User: The target is an ABM domain-containing protein.

Target sequence: MTDTPTILIYAKYHIQPGDVEAFRDVALRMAHAARLRDGCVFLDVTEEVGAAGTFRLIEAWRDQAALSAHLSTPDFQSVFEEAGKLGIIDRQADAYSISGRATLDMPS

Starting binder sequence: QSLREEFLENLREAAAGLEPGKRREFERFIEENKGLPLQELLDRAEEYVRRFKEKHGDKDAKNFFFLAEVKVSIVMTRDAAARAAAASGASQ

Predicted starting complex, target first:
């Protein structure tokens, strides 16, 4: 039986130019902390091509219990607070309920 | 376990990380509203989240995670309820 993630988190950050390098470091550390957690299906940190300072975190979690456990860890909370001290121009996040996943065939 | 019971458990879990005063306020909200029909309970939780953010902000990690967990619980519960209603109608 293959577990399907039930939660997708889509977060977007616009970062002040002077803090972009620091935010990259923090974002990678947030992703590392999440990837170690039971129930993290994946977490990707991306920057928008051609728009320095625009970052996206895309996360898939097995269930609410797994996500809640992750959010409660001191290591993640500390890195999240560090991120909050940086020059965040804007941020937003959405959560999506997921009922299925299919792996698409990719051309060779 | 019913969707209402599961939702209420998720709300109590979200409150566990709050500062004591804020936690007591939210626990009071839960007690005052736990008997409402599920859709009305969800609507009131959404309004609570909006008012909480206006009053306390979301820059503090504990406030942010509380807001996030409640919002996730709401969307997951609404979706589960919609699916159950559709399945029940199809099963009839």
């Amino acid at each position: 039986m293959t577990d399907t993630p039930t939660i997708l988190i889509y977060a977007k950050y616009h970062i002040q130019p002077g803090d972009v390098e620091a935010f990259r470091d923090v974002a990678l550390r947030m992703a590392h902390a999440a990837r170690l957690r039971d129930g993290c299906v994946f977490l990707d940190v991306t920057e928008e091509v051609g728009a320095a300072g625009t970052f996206r975190l895309i996360e898939a979690w097995r269930d609410q219990a797994a996500l809640s456990a992750h959010l409660s860890t001191p290591d993640f909370q500390s890195v999240f607070e560090e991120a909050g001290k940086l020059g965040i121009i804007d941020r937003q996040a959405d959560a999506y309920s997921i009922s299925g996943r299919a792996t698409l065939d990719m051309p060779s | 376990q019913s969707l209402r019971e599961e939702f209420l458990e998720n709300l109590r879990e979200a409150a566990a990380g709050l500062e004591p005063g804020k936690r007591r306020e939210f626990e009071r909200f839960i007690e005052e509203n736990k008997g409402l029909p599920l859709q009305e309970l969800l609507d009131r939780a959404e309004e609570y989240v909006r008012r909480f953010k206006e009053k306390h902000g979301d820059k503090d990690a504990k406030n942010f995670f509380f807001l996030a967990e409640v919002k996730v619980s709401i969307v997951m519960t609404r979706d589960a309820a919609a699916r159950a209603a559709a399945a029940s109608g199809a099963s009839q």

Advisor: The structures and outcomes that follow are all computational predictions, not measurements.

User: For the first trial, label the binder mutation V75L as a predicted gain, loss, or neutral for binding.

Advisor: A predicted gain. Val75, on the binder's fourth helix, only grazes target Ala95, whereas Leu75 rests against target strand residues Ala95, Tyr96 and Ser97. Leucine's extra reach probably lets it cover surface that valine falls short of. This variant becomes the template, the best design so far, on which further mutations are made and judged.

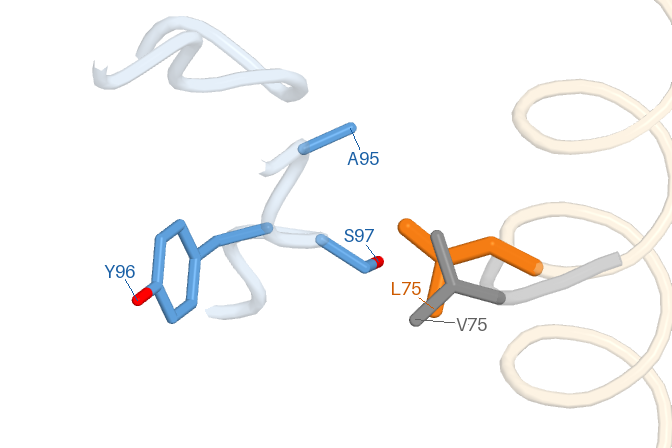
V75L beside target Ala95, Tyr96 and Ser97, with the old side chain in gray, the new one in orange and target residues in blue. Dashes in these pictures mark polar contacts in a single prediction; the description keeps to bonds found in a majority of the models.

User: Does A87S show enhanced predicted affinity over the template?

Advisor: No, it is predicted to be comparable. Neither alanine nor serine keeps a contact with the target this far along helix 4, so the added hydroxyl has no apparent partner there. The template keeps Ala87.

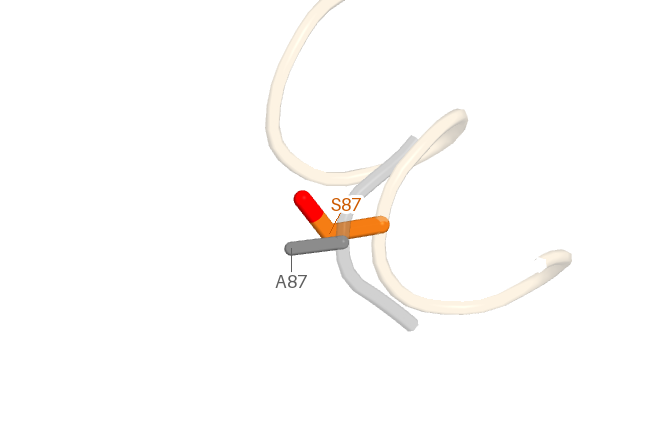
A87S, with no target residue near enough to be drawn.

User: Choose one label for the computed effect of L75I: beneficial, detrimental, or neutral.

Advisor: Detrimental. Ile75 still meets target Ala95 and Tyr96 but loses Ser97, although a hydrogen bond appears between the backbone of binder Glu69 and target Gln64. Like valine, isoleucine branches next to the backbone, which may limit its reach along the strand. Leu75 stays.

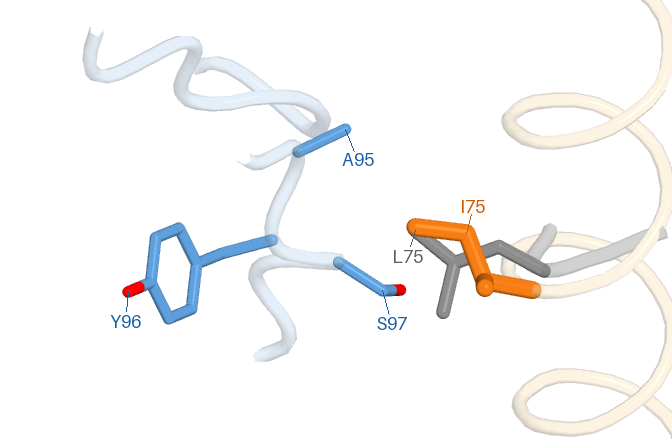
L75I beside target Ala95, Tyr96 and Ser97.

User: Is the variant combining V72I and M76L modelled as a stronger binder than the template, or a weaker one?

Advisor: Neither; it is modelled as about equivalent. On helix 4, binder position 72 trades target Leu67 for Gln64 and Ala95, while position 76 keeps target Ile7 and Ser97 but loses Thr6. Binder Asp60 also comes near the like-charged target Glu81, and the backbone of binder Glu69 hydrogen-bonds to target Gln64. Both mutations preserve hydrophobic character, which may explain the tolerance, though their effects could also cancel. Neither is kept.

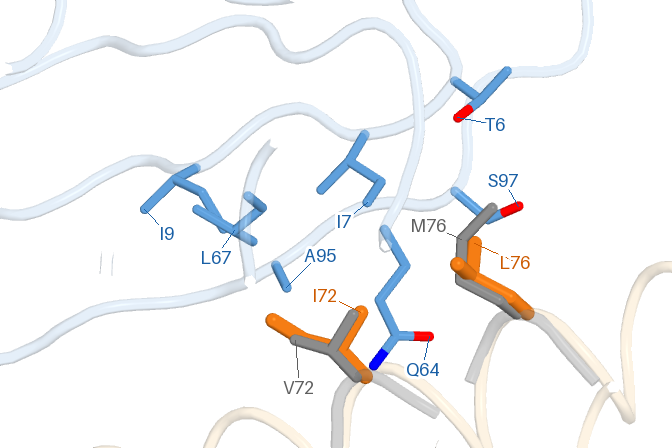
V72I and M76L among target Thr6, Ile7, Gln64, Leu67, Ala95 and Ser97.

User: Is L75M expected to make the binder stickier toward the target?

Advisor: No, binding is expected to be about unchanged. Met75 covers target Ala95, Tyr96 and Ser97 just as leucine does. This suggests that the site takes a nonpolar side chain with enough reach, without demanding leucine's exact shape. The template keeps Leu75.

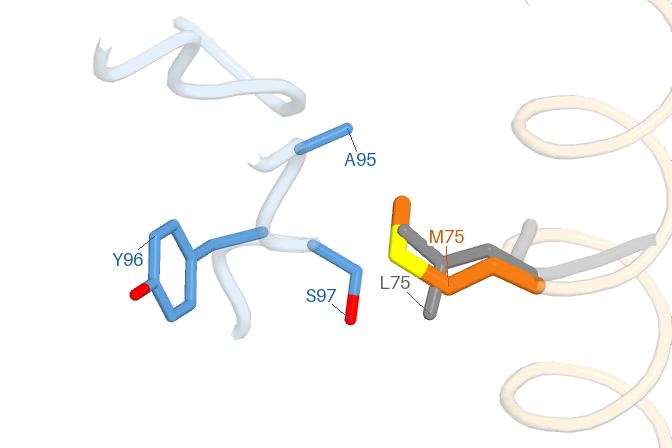
L75M alongside target Ala95, Tyr96 and Ser97.

User: Label N10Y as a gain, loss, or neutral for predicted binding.

Advisor: Neutral. Asn10, on the binder's first helix, hydrogen-bonds to target Gln64. Tyr10 instead leans against that glutamine and hydrogen-bonds to the backbone of target Ala65. One arrangement seems to substitute for the other, and Asn10 remains.

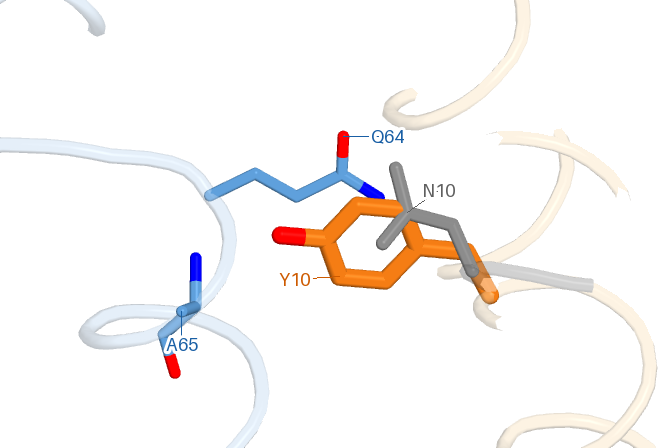
N10Y near target Gln64 and Ala65.

User: Does the L75H variant have enhanced computed affinity over the template?

Advisor: No, its computed affinity is diminished. His75 hydrogen-bonds to target Ser97 but gives up leucine's packing across Ala95, Tyr96 and Ser97. Binder Val72 and Asp79 also lose their packing against target Leu67 and Ser97, respectively, and binder Asp60 nears target Glu81. The polar bond apparently cannot repay the lost nonpolar contact, so Leu75 stays.

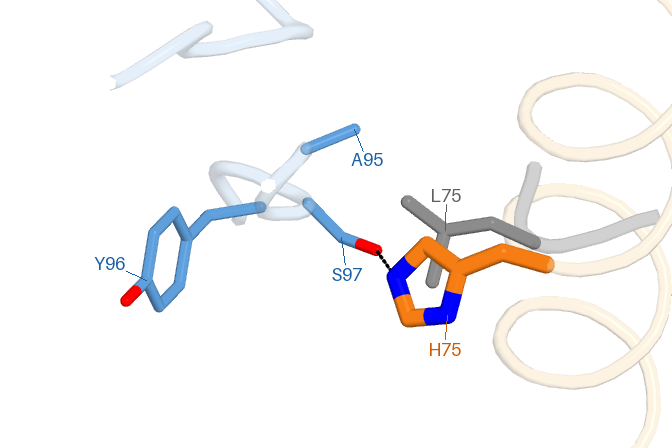
L75H with target Ala95, Tyr96 and Ser97.

User: Is F65W predicted to be beneficial, detrimental, or neutral?

Advisor: Detrimental. Binder Phe65, on helix 4, lies against target Phe76, Gln77 and Phe80. Trp65 keeps the phenylalanines but exchanges Gln77 for target Leu71. That exchange alone does not explain the result; perhaps the larger rigid ring is harder to accommodate. The mutation is dropped.

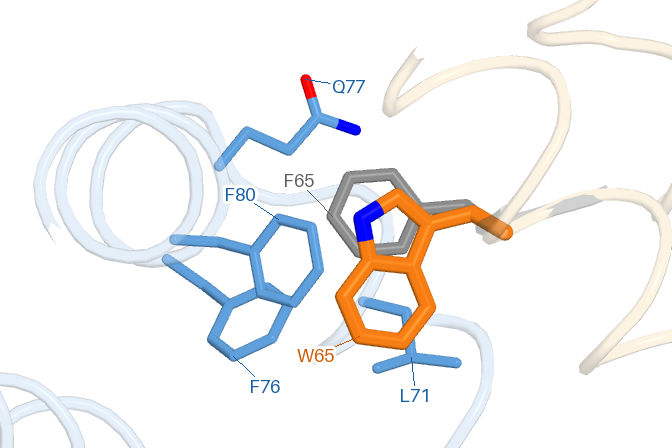
F65W among target Leu71, Phe76, Gln77 and Phe80.

User: Which better describes F65L in the predictions: a stronger binder than the template, or a weaker one?

Advisor: Neither; it is predicted to bind about equally. Leu65 loses target Gln77 but still touches Phe76 and Phe80. An aromatic ring therefore seems unnecessary at this binder position, even opposite aromatic partners. The template is unchanged.

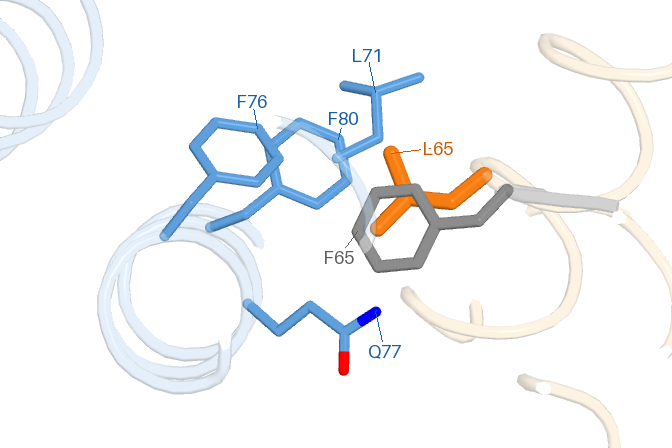
F65L facing target Leu71, Phe76, Gln77 and Phe80.

User: Is E69M predicted to make the binder stickier?

Advisor: Yes, it is predicted to be stickier. Binder Glu69, on helix 4, hydrogen-bonds to target Ser68 and sits against Ser68 and Leu71. Met69 forgoes the bond but spreads across target Gln64, Leu67, Ser68 and Leu71. A flexible nonpolar chain probably suits those leucines better than a carboxylate, which is costly to remove from water.

Elsewhere, binder Ala61 gains contact with target Gln77 and a backbone hydrogen bond to target Glu81, though binder Asp60 now sits near that same negative charge. E69M joins V75L in the template.

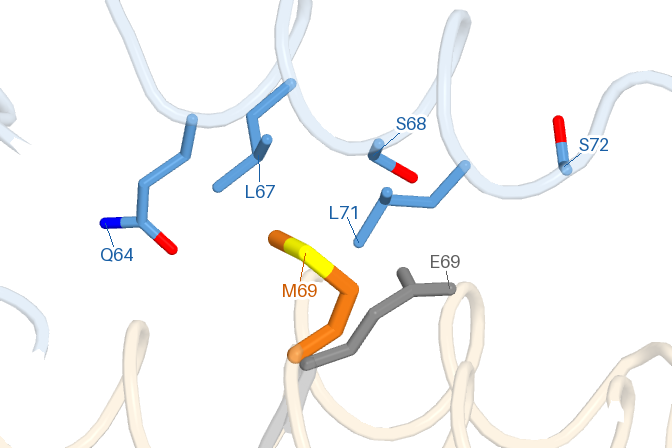
E69M against target Gln64, Leu67, Ser68, Leu71 and Ser72.

User: On this new template, label L75H as a predicted gain, loss, or neutral.

Advisor: A predicted loss. Histidine again replaces packing along target Ala95, Tyr96 and Ser97 with a hydrogen bond to Ser97. Binder Asp79 stops packing against that serine, and binder Ala61 loses target Phe80. Seeing this in both backgrounds strengthens the case for a nonpolar residue here, and Leu75 is retained.

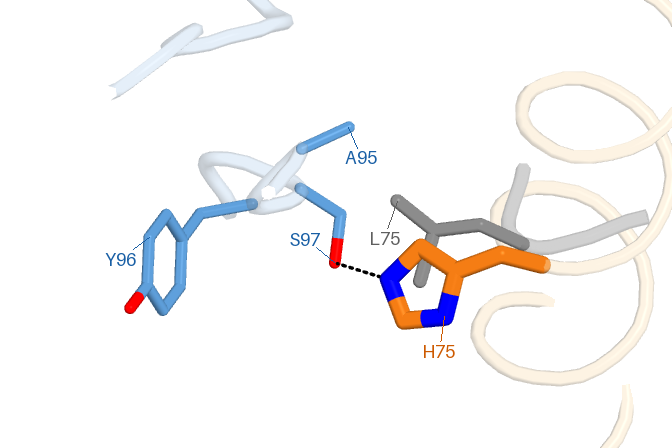
L75H next to target Ala95, Tyr96 and Ser97.

User: Does D60S together with A61K enhance the modelled affinity?

Advisor: No, modelled affinity is diminished. Ser60, in a binder loop, removes the like charge near target Glu81 and makes no lasting contact. Lys61, on helix 4, forms a salt bridge with Glu81 and still touches target Phe80, but lacks alanine's packing against target Gln77 and Glu81 and its backbone hydrogen bond. The close fit may be worth more than the charge pairing, although this trial cannot separate the mutations. Neither is kept.

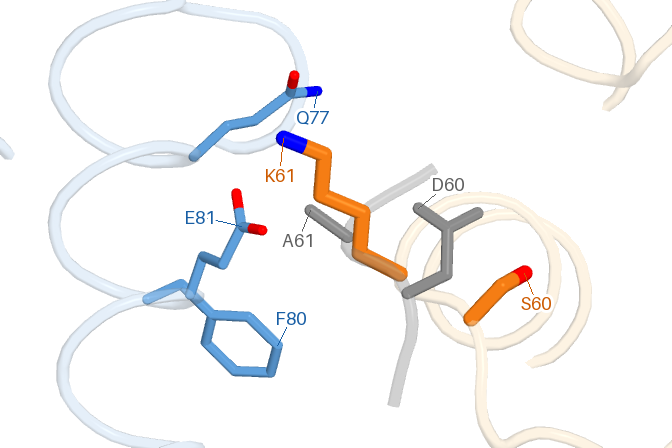
D60S and A61K near target Gln77, Phe80 and Glu81.

User: Choose a predicted label for A61K with A68Y: beneficial, detrimental, or neutral.

Advisor: Detrimental. On helix 4, binder Ala68 only brushes target Leu71, while Tyr68 settles against Leu67 and Leu71. Binder Lys61 contacts target Glu81 and forms a salt bridge with it, and binder Asp60 is no longer near that charge. However, position 61 loses target Gln77, Phe80 and the backbone hydrogen bond. Lysine features in both unfavorable pairs, making it a suspect, but neither trial isolates it. Both alanines stay.

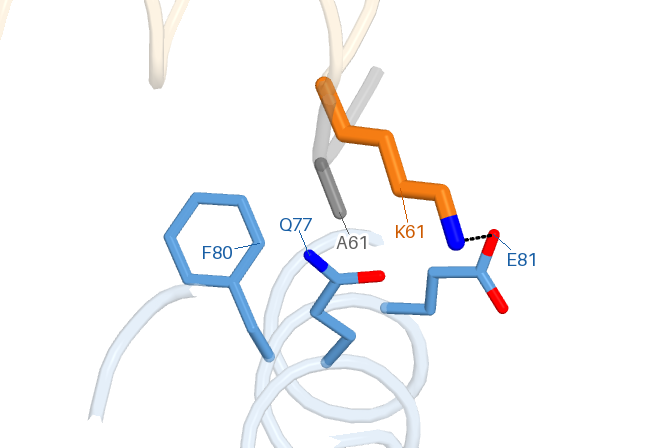
A61K beside target Gln77, Phe80 and Glu81.

User: Is A61V computed to bind more strongly than the template, or more weakly?

Advisor: Neither; computed binding is about equivalent. Val61 preserves alanine's packing against target Gln77, Phe80 and Glu81. The backbone hydrogen bond to Glu81 disappears, but so does binder Asp60's close approach to that residue, and these changes may offset each other. Ala61 remains.

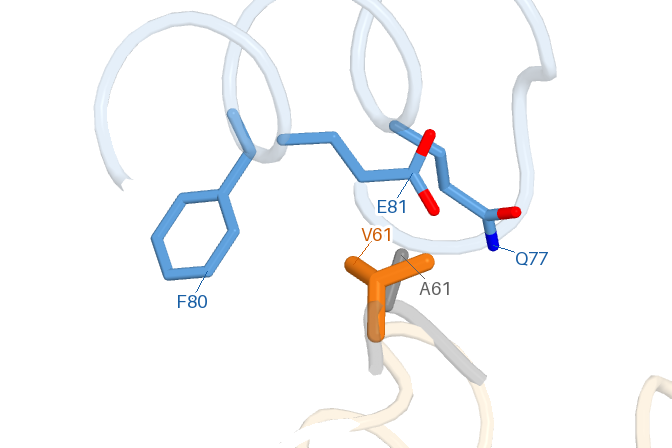
A61V with target Gln77, Phe80 and Glu81.

User: Is V72Q expected to make the binder stickier?

Advisor: No, it is expected to be far less sticky. Binder Val72 nestles against target Gln64 and Leu67, whereas Gln72 leaves them for target Ala95. Binder Leu75 then loses target Ala95 and Tyr96, and binder Ala61 loses its backbone hydrogen bond to target Glu81. A longer, polar side chain seems both to mismatch this largely nonpolar spot and to disturb its neighbor. Val72 stays.

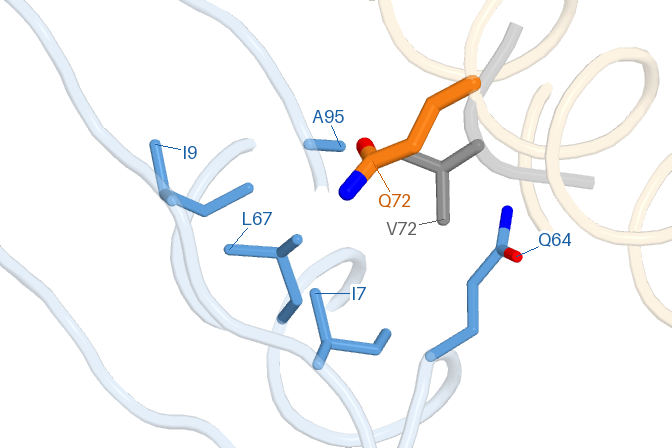
V72Q among target Ile7, Ile9, Gln64, Leu67 and Ala95.

User: Label M69N as a gain, loss, or neutral for modelled binding.

Advisor: A modelled loss. Where Met69 spans target Gln64, Leu67, Ser68 and Leu71, Asn69 misses Leu67 and only skims the rest. Binder Ala61 also loses target Gln77 and its backbone bond to target Glu81. Asparagine is probably too short and polar to cover this patch, so Met69 is kept.

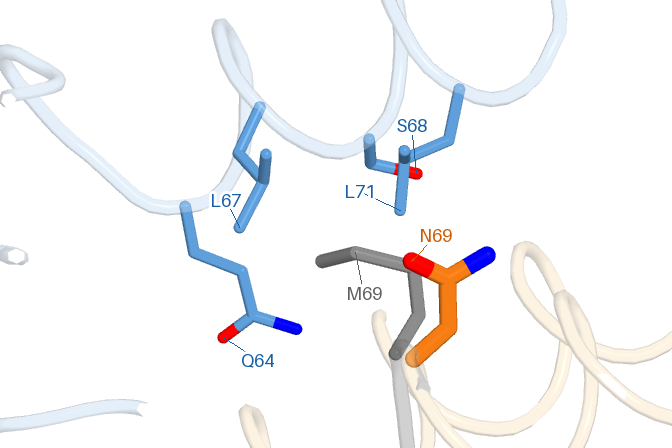
M69N opposite target Gln64, Leu67, Ser68 and Leu71.

User: Does M69W show enhanced predicted affinity over the template?

Advisor: No, predicted affinity is diminished. Trp69 touches target Gln64 and Ser68 but loses Leu67 and Leu71, and the backbone bond from binder Ala61 to target Glu81 goes too. Hydrophobic bulk alone appears insufficient: a rigid ring may not follow the surface as methionine can. Met69 stays.

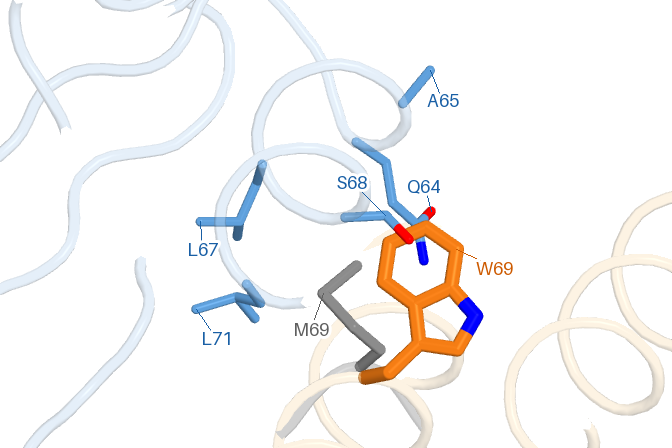
M69W beside target Gln64, Ala65, Leu67, Ser68 and Leu71.

User: Choose one label for the computed effect of D60E with F65R: beneficial, detrimental, or neutral.

Advisor: Beneficial. In the current template, binder Phe65 lies against target Ser68, Leu71 and Ser72. Arg65 keeps the packing with Leu71 and Ser72 while hydrogen-bonding to both the side chain and backbone of Ser68. Binder Glu60 only lightly touches target Phe80 and Glu81, without aspartate's close meeting of like charges. In addition, binder Glu13 gains a hydrogen bond to target Ser68, and binder Phe64 gains contact with target Leu71.

Added hydrogen bonds and reduced repulsion could each contribute, so neither mutation can take sole credit. Both enter the template.

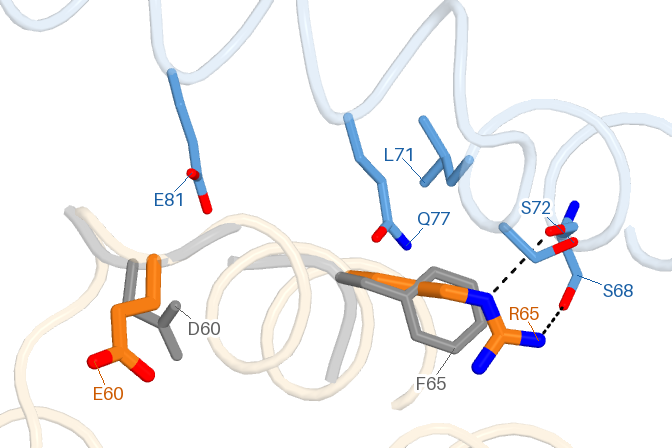
D60E and F65R with target Ser68, Leu71, Ser72, Gln77 and Glu81.

User: Is P37S predicted to be a stronger binder than the template, or a weaker one?

Advisor: Neither; predicted binding is about the same. This binder loop position has no persistent target contact as either proline or serine. The hydrogen bond between binder Asn10 and target Gln64 disappears without evident cost. Pro37 is retained.

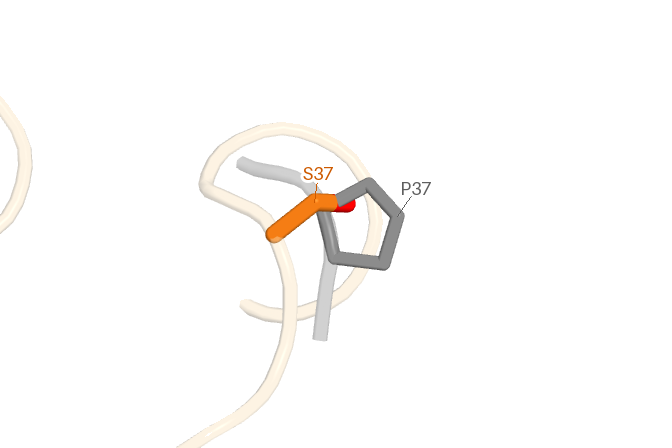
P37S, with no target residue close enough to show.

User: Which design ranks best overall?

Advisor: The one carrying V75L, D60E, F65R and E69M. It is predicted to bind far better than the starting design, and its interface is modelled with confidence.

Its sequence: QSLREEFLENLREAAAGLEPGKRREFERFIEENKGLPLQELLDRAEEYVRRFKEKHGDKEAKNFRFLAMVKVSILMTRDAAARAAAASGASQ

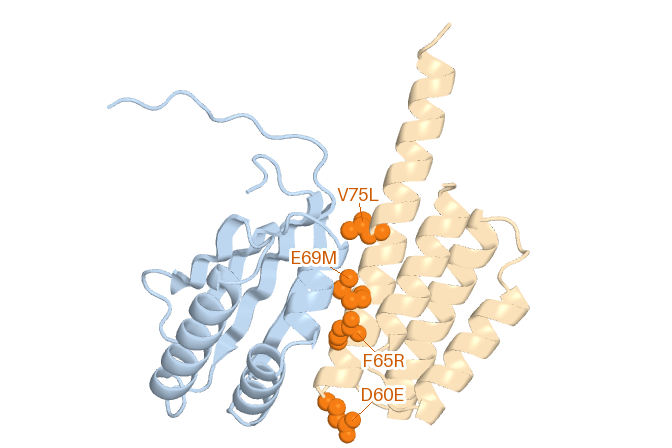
The whole final complex, with the target in pale blue, the binder in pale orange and side chains that differ from the start as orange spheres.

User: What does this target want from a binder?

Advisor: The predictions favor an interface carried by the binder's fourth helix, with a nonpolar center. At position 75, leucine or methionine covers target Ala95, Tyr96 and Ser97, while valine, isoleucine and histidine fare worse. At 69, flexible methionine reaches target Leu67 and Leu71 and outranks glutamate, asparagine and tryptophan. Binder Val72 and Met76 complete this center, with isoleucine and leucine tolerated there as a pair. Glutamine at 72 is the clearest thing to avoid.

Toward the start of that helix, binder Phe64 meets target Leu71, Phe76 and Phe80. A small residue, alanine or valine, suits binder position 61, while both combinations containing lysine there fare worse despite a salt bridge. At 65, leucine is tolerated and tryptophan disfavored, and arginine bonding to target Ser68 is favored when accompanied by binder Glu60.

Around the center, the best design has hydrogen bonds from binder Asn10 and Ser73 to target Gln64, binder Glu13 to target Ser68, and binder Asp79 to target Ser97. The predictions favor such polar contacts where they accompany close packing, and disfavor them where they displace it.